Sequence variants of a minibinder against a short-chain dehydrogenase/reductase

The target was an oxidoreductase of the short-chain dehydrogenase/reductase family from Bacillota.

Target sequence: MDAFGRIDVLISNAQASASGVTLAEHTTEQFDLAVYSGLYATFYYMKACYPYLKETRGFMINFASGAGLFGNYDQCAYAAAKEGIRGLTRVAATEWGQDGINVHIVCPLAWIAQLEKFQQAYPEAFKANVKMPPMGHFGDVEKEIGRACVQLASPDFKYMSGETITLEGGMGLRP

Starting binder sequence: GISPVEEFMEYIAKAFKNVYNDDDNDEIDEAVIIVYVYVTPDDDGDFVVKSGVLIIPIEPKPS

A model of the two together, with the target as the first chain:
């Protein structure tokens, strides 16, 4: 990590798994998994990369989730961790603005290989159970999610910081 | 194989690589550093936090 000497863009995607368990049934061990793997890991990398981003006046993008934004059923610790990540990112926006560092949260709805395999193997179940966003497709990871991230880490967006950006084709709108 | 989060982040990195290496970028020593973190069971079944780093060097354009 420290071997590079320079960081222009930090992109983090910390992931935890403990879904399908209601809040009342969540164990402390399940909760700790999401907190340590998602929230603490993100905090660690934000802190470690700050001096490098300060030198480059760089960008940070933390991936989060609509599960936190909308309080999804059965997503207890995951939702908590992802909202904690949003909170940390917004604190970084206010503290690091004087250093010229821009930070954002991205919530994606992406077309991944596992969804493609599911559609190919079980097309009727896919059609019945997978709700399409208004734009009619899940986002291409490179061309629609990644290219948007490239733009967020560009000079044209230098005045925008601390925002939560949903890349979900019109799904998951919030006030 | 690689985990779903590694695969996702490699496609994100590909977007950065394609834009920065194909554009008129003549800045020397610029790099895009992509860090990702995930949790996986180890050989004993305990959970281990792993991270990956992708480095996209920006080549100076010949004049």
């Amino acid at each position: 990590m420290d071997a590079f000497g320079r960081i222009d863009v930090l992109i983090s995607n910390a992931q935890a798994s403990a879904s399908g368990v209601t809040l009342a049934e969540h164990t402390t061990e399940q909760f700790d998994l999401a907190v340590y793997s998602g929230l603490y890991a993100t905090f660690y990398y934000m802190k470690a990369c700050y001096p490098y981003l300060k030198e480059t006046r760089g960008f940070m993008i933390n991936f989060a989730s609509g599960a936190g934004l909308f309080g999804n059923y059965d997503q207890c610790a995951y939702a908590a961790a992802k909202e904690g990540i949003r909170g940390l990112t917004r604190v970084a926006a206010t503290e690091w603005g004087q250093d010229g560092i821009n930070v954002h949260i991205v919530c994606p709805l992406a077309w991944i290989a596992q969804l493609e395999k599911f559609q190919q193997a079980y097309p009727e179940a896919f059609k019945a159970n997978v709700k399409m966003p208004p734009m009619g497709h899940f986002g291409d990871v490179e061309k629609e999610i990644g290219r948007a991230c490239v733009q967020l880490a560009s000079p044209d967006f230098k005045y925008m910081s601390g925002e939560t950006i949903t890349l979900e084709g019109g799904m998951g709108l919030r006030p | 194989g690689i985990s779903p989060v590694e695969e996702f982040m490699e496609y994100i990195a590909k977007a950065f690589k394609n834009v920065y290496n194909d554009d008129d970028n003549d800045e020397i020593d610029e790099a895009v550093i992509i860090v990702y973190v995930y949790v996986t069971p180890d050989d004993d079944g305990d959970f281990v936090v792993k991270s990956g780093v992708l480095i996209i060097p920006i080549e100076p354009k010949p004049s």

All structures and outcomes described here were computed, by modelling each complex and assessing its interface, and none was measured.

Design 1. With I55K installed, the minibinder was predicted to be a superior binder. Ile55, on its second strand, had rested against target Phe4, whereas the lysine found no stable partner. Binder Asp29 also lost a backbone hydrogen bond to target Arg6. Lysine tolerates solvent better than isoleucine, but the contacts themselves did not explain the gain. This variant became the parent sequence.

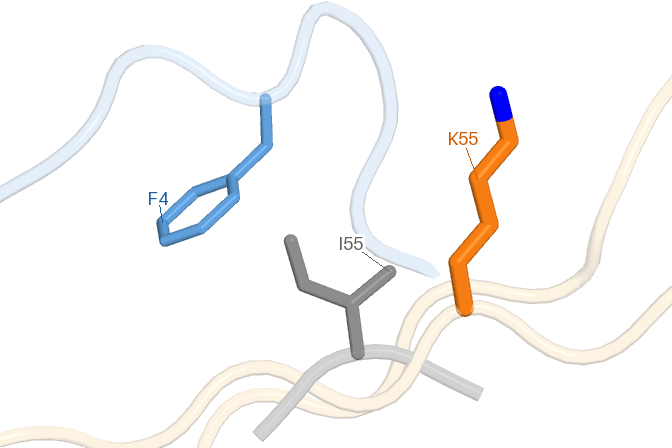
I55K beside target Phe4, with the old side chain in gray, the new one in orange and the target in blue. The close-ups each come from a single predicted structure, whose polar contacts are dashed; the text counts only contacts that most of the models share.

Design 2. As a variant of the parent sequence, Y36M was modelled as an about equally effective binder. Tyr36, on the binder's first strand, had made no lasting contact, while methionine reached target Ile11. Contacts elsewhere were exchanged: binder Ser51 gained a hydrogen bond to target Tyr45, for example, but binder Phe16 left target Val9. Gains and losses may have cancelled, and the mutation was not retained.

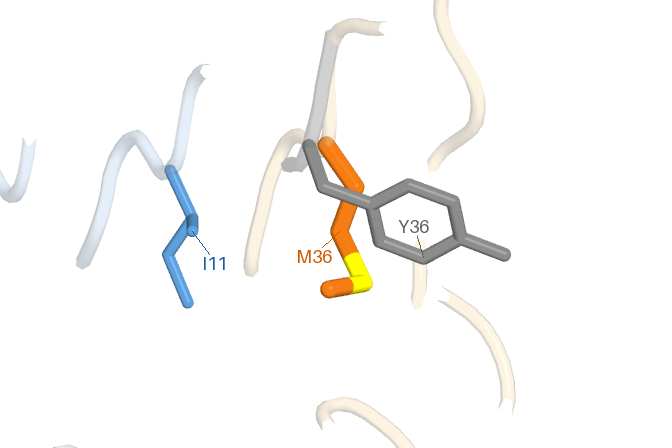
Y36M with target Ile11.

Design 3. As a result of I33V+V35P, predicted affinity decreased sharply. Binder Ile33 and Val35 had touched target Ile7 and Leu10 and paired their backbones with target Val9 and Ile11. The variant could not be placed reliably on the target. Proline lacks an amide hydrogen and plausibly interrupted the strand pairing, although neither mutation was examined alone.

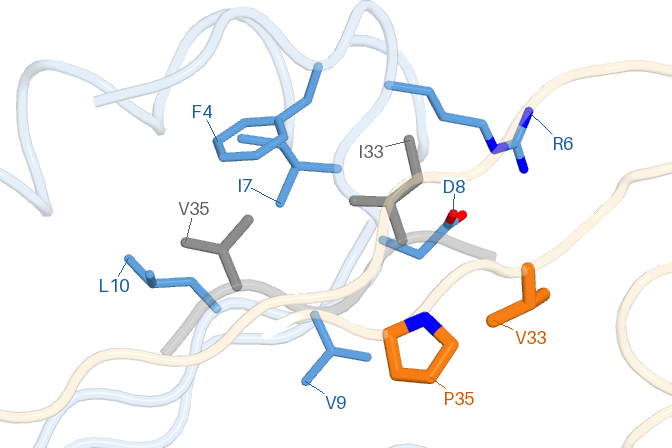
I33V+V35P laid onto the parent pose, with target Phe4 and Arg6 through Leu10.

Design 4. For F16S+I34Y, computed binding deteriorated greatly, and no dependable complex emerged. Phe16, on the binder's helix, had occupied a hydrophobic patch of target Val9, Ile11, Cys149, Val150 and Ala153, with binder Ile34 also meeting target Ile11. Serine would leave that patch largely uncovered, and tyrosine might crowd its edge. Either could have caused the loss.

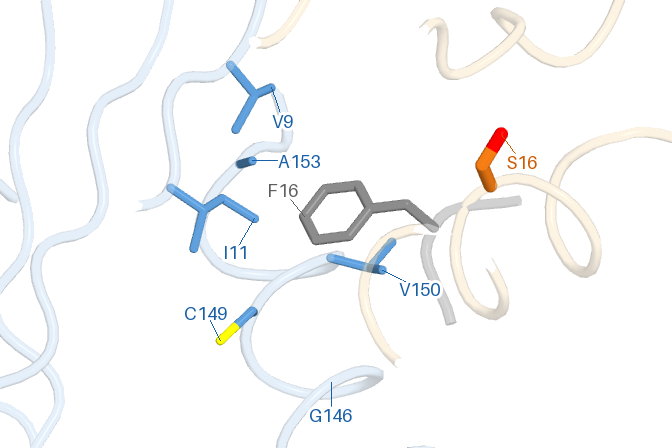
F16S laid onto the parent pose, among target Val9, Ile11, Cys149, Val150 and Ala153.

Design 5. On the modelled evidence, F47D was a large loss for binding. Phe47, on the binder's second strand, had lain against target Leu33, and with aspartate the bound arrangement became uncertain. A short, charged side chain is a poor partner for leucine, which suggested that this position needed a nonpolar surface.

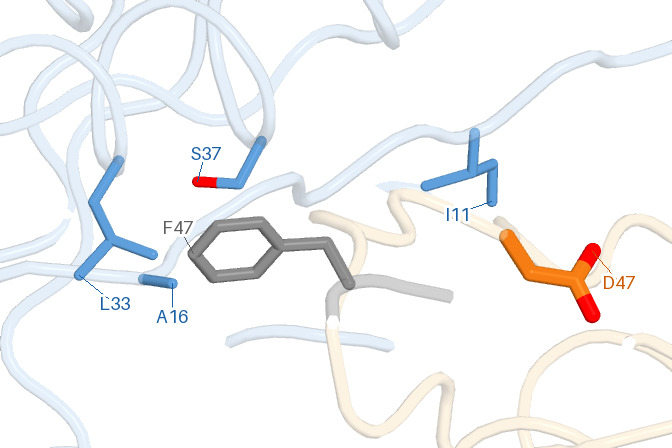
F47D superimposed on the parent pose, near target Ala16, Leu33 and Ser37.

Design 6. With M9L+V37F installed, the design was predicted to be an inferior binder. In the helix, Leu9 kept the methionine's contacts with target Asn13 and Phe63 but lost target Ile11. In the first strand, Phe37 preserved the backbone bond to target Asn13 and added packing against target Ser12, Ala14, Ala41, Thr42 and Tyr45. This comparison alone could not divide the loss between the two mutations.

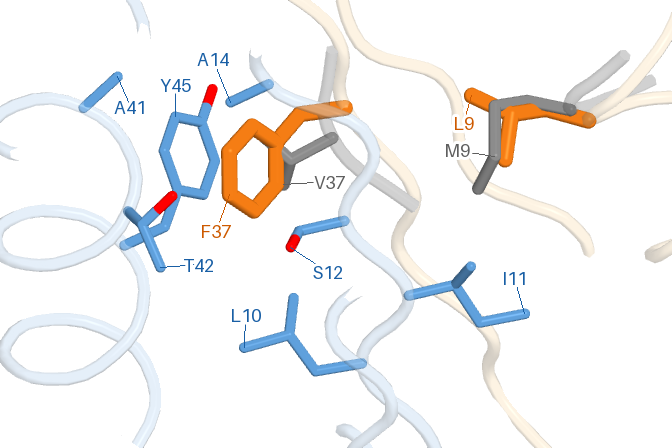
M9L+V37F with target Ile11, Ser12, Ala14, Ala41, Thr42 and Tyr45.

Design 7. The F8A variant was modelled as a far weaker binder than the parent sequence, with no trustworthy placement on the target. The ring of binder Phe8 had projected from the helix onto target Phe63, Ala110 and Val141. A methyl group cannot fill the same space, so the mutation probably removed a hydrophobic anchor.

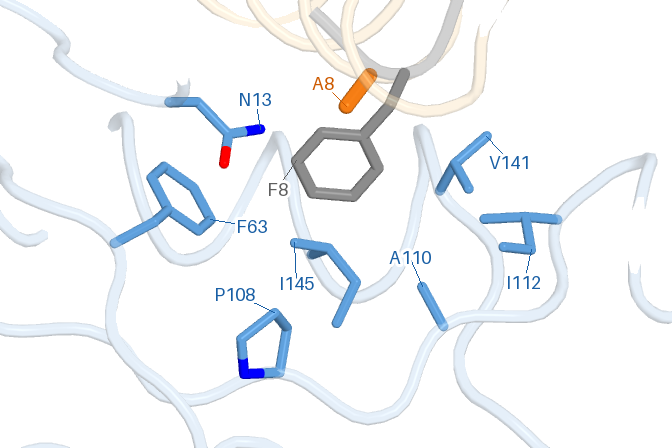
F8A facing target Phe63, Pro108, Ala110 and Val141.

Design 8. As a result of I33Y+V39L, computed affinity decreased. Binder Tyr33 leaned on target Arg6, where isoleucine had met target Ile7, and added backbone bonding to target Asp8 while remaining paired with target Val9. Binder Leu39 reached target Ala16, whereas valine had only grazed target Gln15 and Ser37. Giving up the aliphatic contact at position 33 may have been costly, but the two effects were not separated.

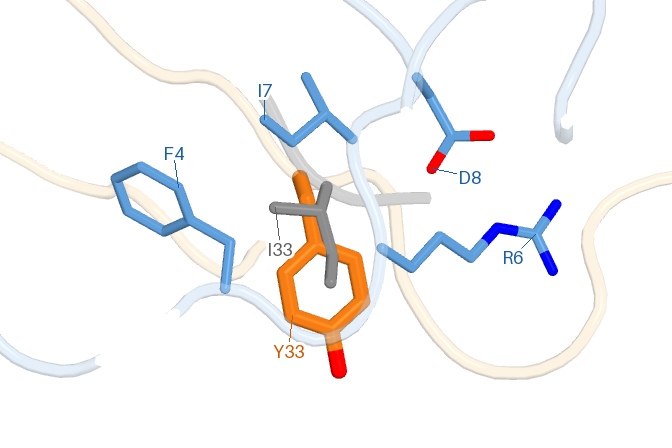
I33Y beside target Phe4, Arg6, Ile7 and Asp8.

Design 9. For V37F alone, predicted binding deteriorated. The binder's new ring touched target Leu10, Ser12, Ala14, Ala41, Thr42 and Tyr45, and its backbone bonded to target Ile11 as well as Asn13. As in design 6, binder Phe8 gained target Ile145 while binder Val19 lost target Arg147, hinting that the added bulk shifted the helix. V37F was thus unfavorable without M9L, despite its wider contacts.

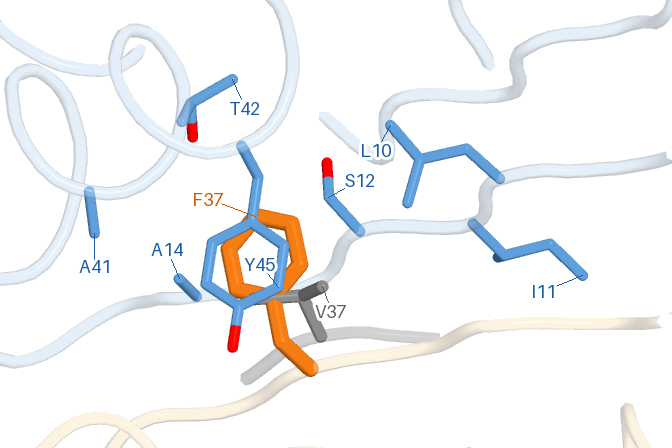
V37F among target Leu10, Ser12, Ala14, Ala41, Thr42 and Tyr45.

Design 10. Judged by the predictions, F16Y+V49F was a severe loss for binding, and it yielded no credible complex. Tyrosine would bring a hydroxyl into the nonpolar site that binder Phe16 had filled around target Val9, Cys149 and Val150, a likely desolvation cost. However, enlarging Val49, a second-strand binder residue with no persistent target contact, could also have disturbed the fit.

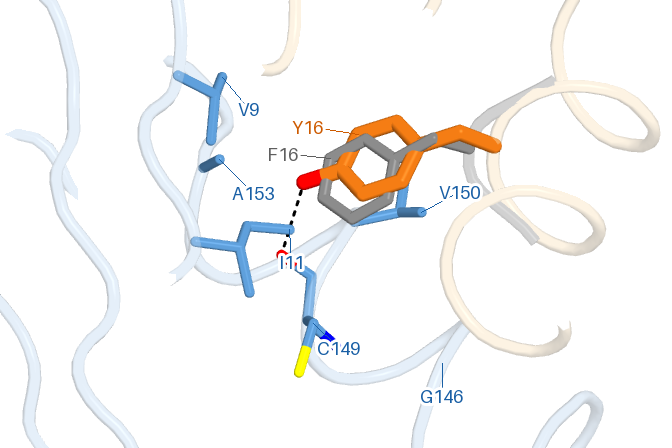
F16Y with target Val9, Ile11, Cys149, Val150 and Ala153.

Design 11. With I33S+V37P installed, the minibinder was expected to bind less well. Binder Ser33 gave up packing on target Ile7 and added hydrogen bonds to target Arg6 and Asp8. Binder Pro37 touched target Ser12 and Tyr45 but lost the backbone bond to target Asn13. The new interactions apparently did not repay the lost packing and pairing, though neither mutation could be blamed individually.

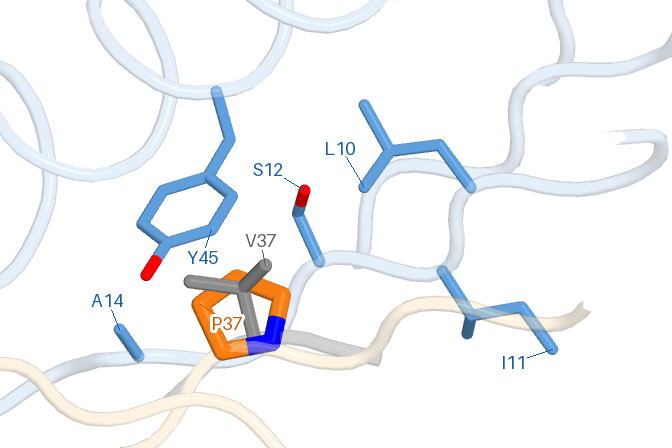
V37P near target Ser12, Ala14 and Tyr45.

Design 12. As a variant of the parent sequence, F8L+Y36Q was a much weaker binder in the calculations, and its position on the target was unresolved. Binder Tyr36 had lacked a steady partner, whereas binder Phe8 had engaged target Phe63, Ala110 and Val141. Together with F8A, this was consistent with a need for a large aromatic ring at position 8, although the glutamine may have contributed.

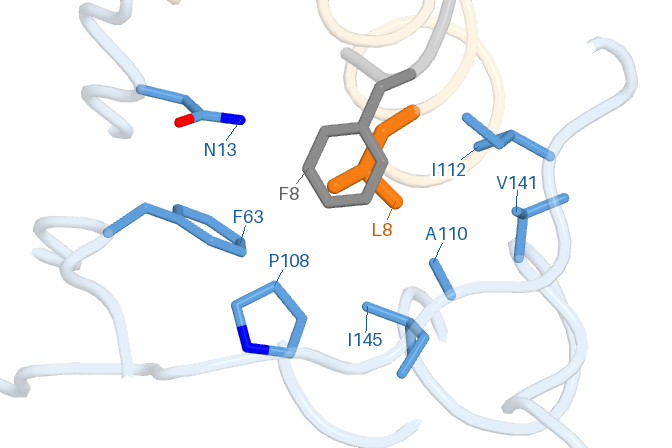
F8L opposite target Phe63, Pro108, Ala110 and Val141.

Design 13. As a result of Y38K, predicted affinity fell steeply, and no reliable binding mode was found. Tyr38, on the binder's first strand, had made no sustained contact with the target, so the contacts offered no explanation. The tyrosine may instead have supported the binder's own fold.

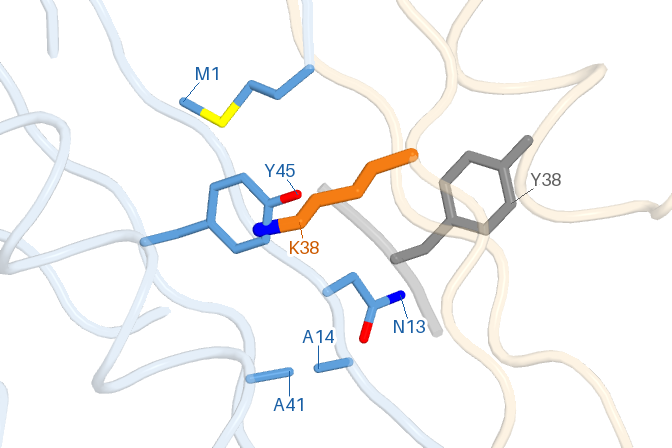
Y38K laid onto the parent pose, with target Asn13, Ala14, Ala41 and Tyr45.

Design 14. For E30K+P57R, computed binding improved greatly. Glu30, on the binder's first strand, had only brushed target Arg6, whereas Lys30 lay against the oppositely charged target Asp8. On the second strand, Arg57 replaced a proline with no regular contact and sat near target Arg6, a nominally repulsive pairing. Binder Asp29 regained its backbone hydrogen bond to that target arginine, and binder Ala31 packed against it and paired with target Val9. Firmer pairing at this end of the strand may have outweighed the helix's lost contacts with target Ile11 and Arg147. Both mutations joined I55K in the parent sequence.

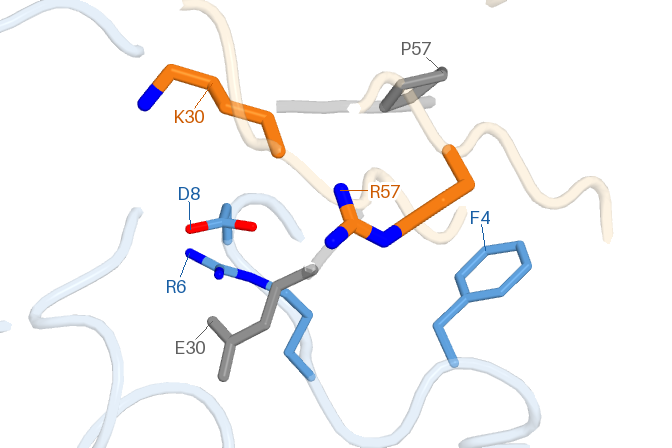
E30K+P57R with target Phe4, Arg6 and Asp8, the earlier binder laid onto the new pose.

Design 15. In the models, I56L was essentially neutral for binding. Neither isoleucine nor leucine at this position on the binder's second strand held a contact with the target, and exchanging such similar side chains presumably changed little. The parent sequence kept Ile56.

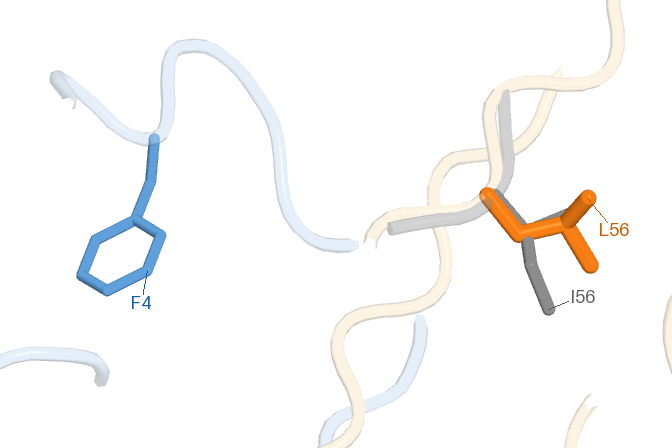
I56L shown with target Phe4.

Design 16. With V32A installed, the design was predicted to be a poorer binder. Val32, on its first strand, had packed against target Val9, which alanine scarcely reached. Binder Met9 gained contacts with target Ile11 and Ser12, and binder Phe8 with target Ile145, but these apparently did not make up for the smaller side chain.

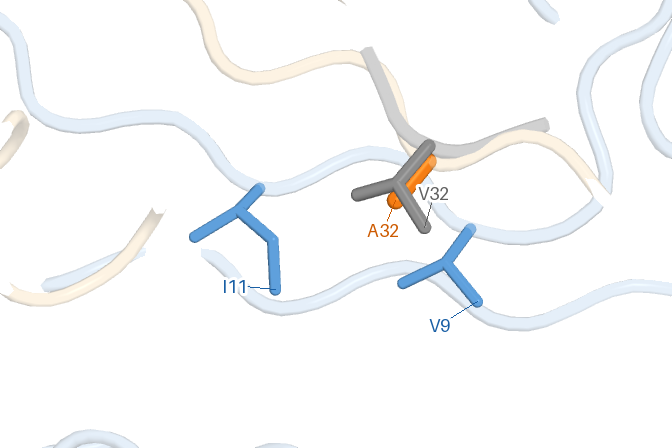
V32A beside target Val9 and Ile11.

Design 17. The V32L variant was modelled as a weaker binder than the parent sequence. Leucine still met target Val9, and binder Val19 recovered its contact with target Arg147, so lost contacts did not account for the result. Since both alanine and leucine fell short, valine's size and strand-favoring β-branched shape probably suited this position.

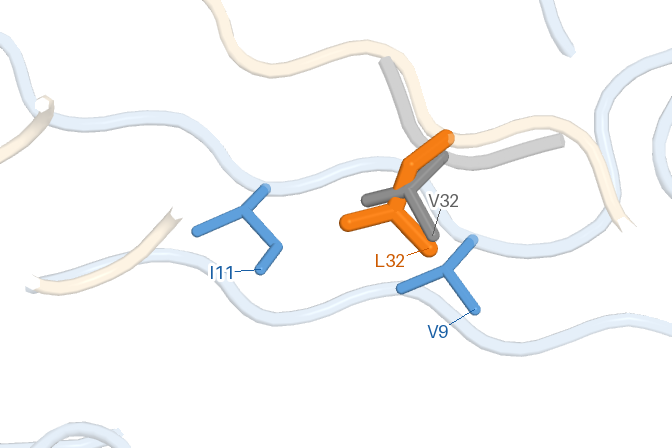
V32L beside target Val9 and Ile11.

Design 18. As a result of R57F, predicted affinity decreased. Phenylalanine removed the like charge near target Arg6 but found no contact of its own, and the salt bridge from binder Asp29 to target Arg6 disappeared. Binder Arg57 may therefore have helped indirectly, by organizing the charged groups around it.

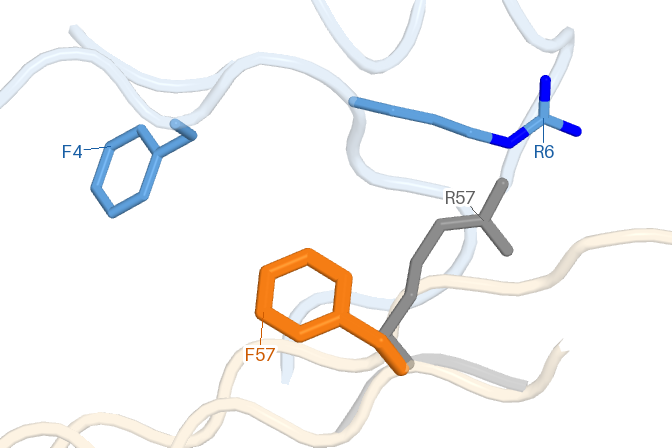
R57F with target Phe4 and Arg6.

Design 19. For A15R+F47L, computed binding deteriorated markedly, leaving no well-defined complex. Ala15, on the binder's helix, had fitted against target Glu142, Gly146 and Arg147, where an arginine would probably find little room. Leucine at binder position 47 might also have weakened the contact that phenylalanine made with target Leu33. Their separate contributions remained unknown.

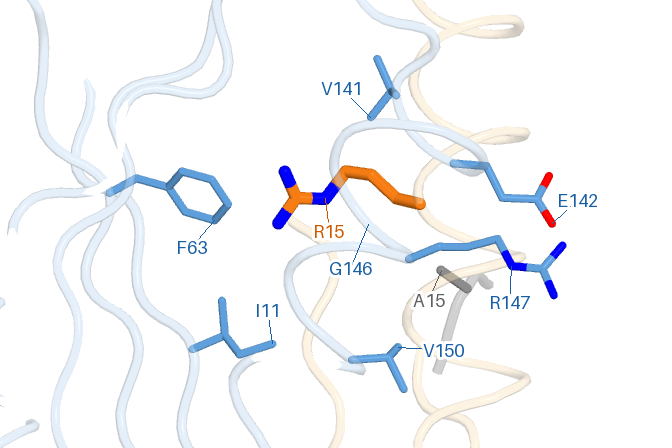
A15R laid onto the parent pose, facing target Glu142, Gly146, Arg147 and Val150.

The best sequence overall was design 14, which carried E30K+I55K+P57R and was predicted to bind far better than the starting binder.

Final binder sequence: GISPVEEFMEYIAKAFKNVYNDDDNDEIDKAVIIVYVYVTPDDDGDFVVKSGVLKIRIEPKPS

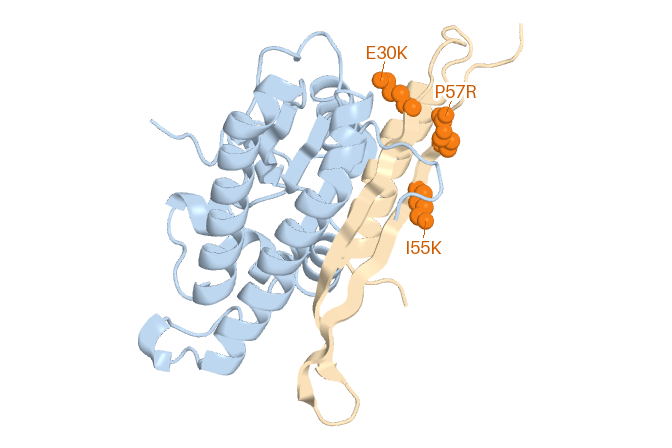
The whole final complex, with the target in pale blue, the binder in pale orange and the side chains that differ from the start as orange spheres.

The predictions favored a binder that joined a hydrophobic helix face to an edge strand. On the helix, they favored phenylalanine at position 8, against target Phe63 and Val141, and probably at position 16, against target Val9, Ile11, Cys149 and Val150. Binder Met9, Ile12 and the small Ala15 filled out this face, while binder Lys14 and Asn18 made polar bonds to target Glu142.

Along the strand, binder residues 31 to 37 paired with the target backbone from Asp8 to Gln15. Compact, β-branched side chains fared best here, most clearly valine at positions 32 and 37. Binder Phe47 supplied a nonpolar partner for target Leu33. Near target Phe4, Arg6 and Asp8, the preferred binder residues were charged: Asp29, Lys30, Arg57 and Lys55, the last of which did touch target Phe4 in the final model.

The predictions disfavored shrinking binder Phe8, resizing Val32, or placing a ring at position 37, aspartate at 47, lysine at 38 or phenylalanine at 57. On the less direct evidence of paired mutations, they also argued against proline in the pairing strand, polar groups at positions 16 and 33, and bulk at position 15.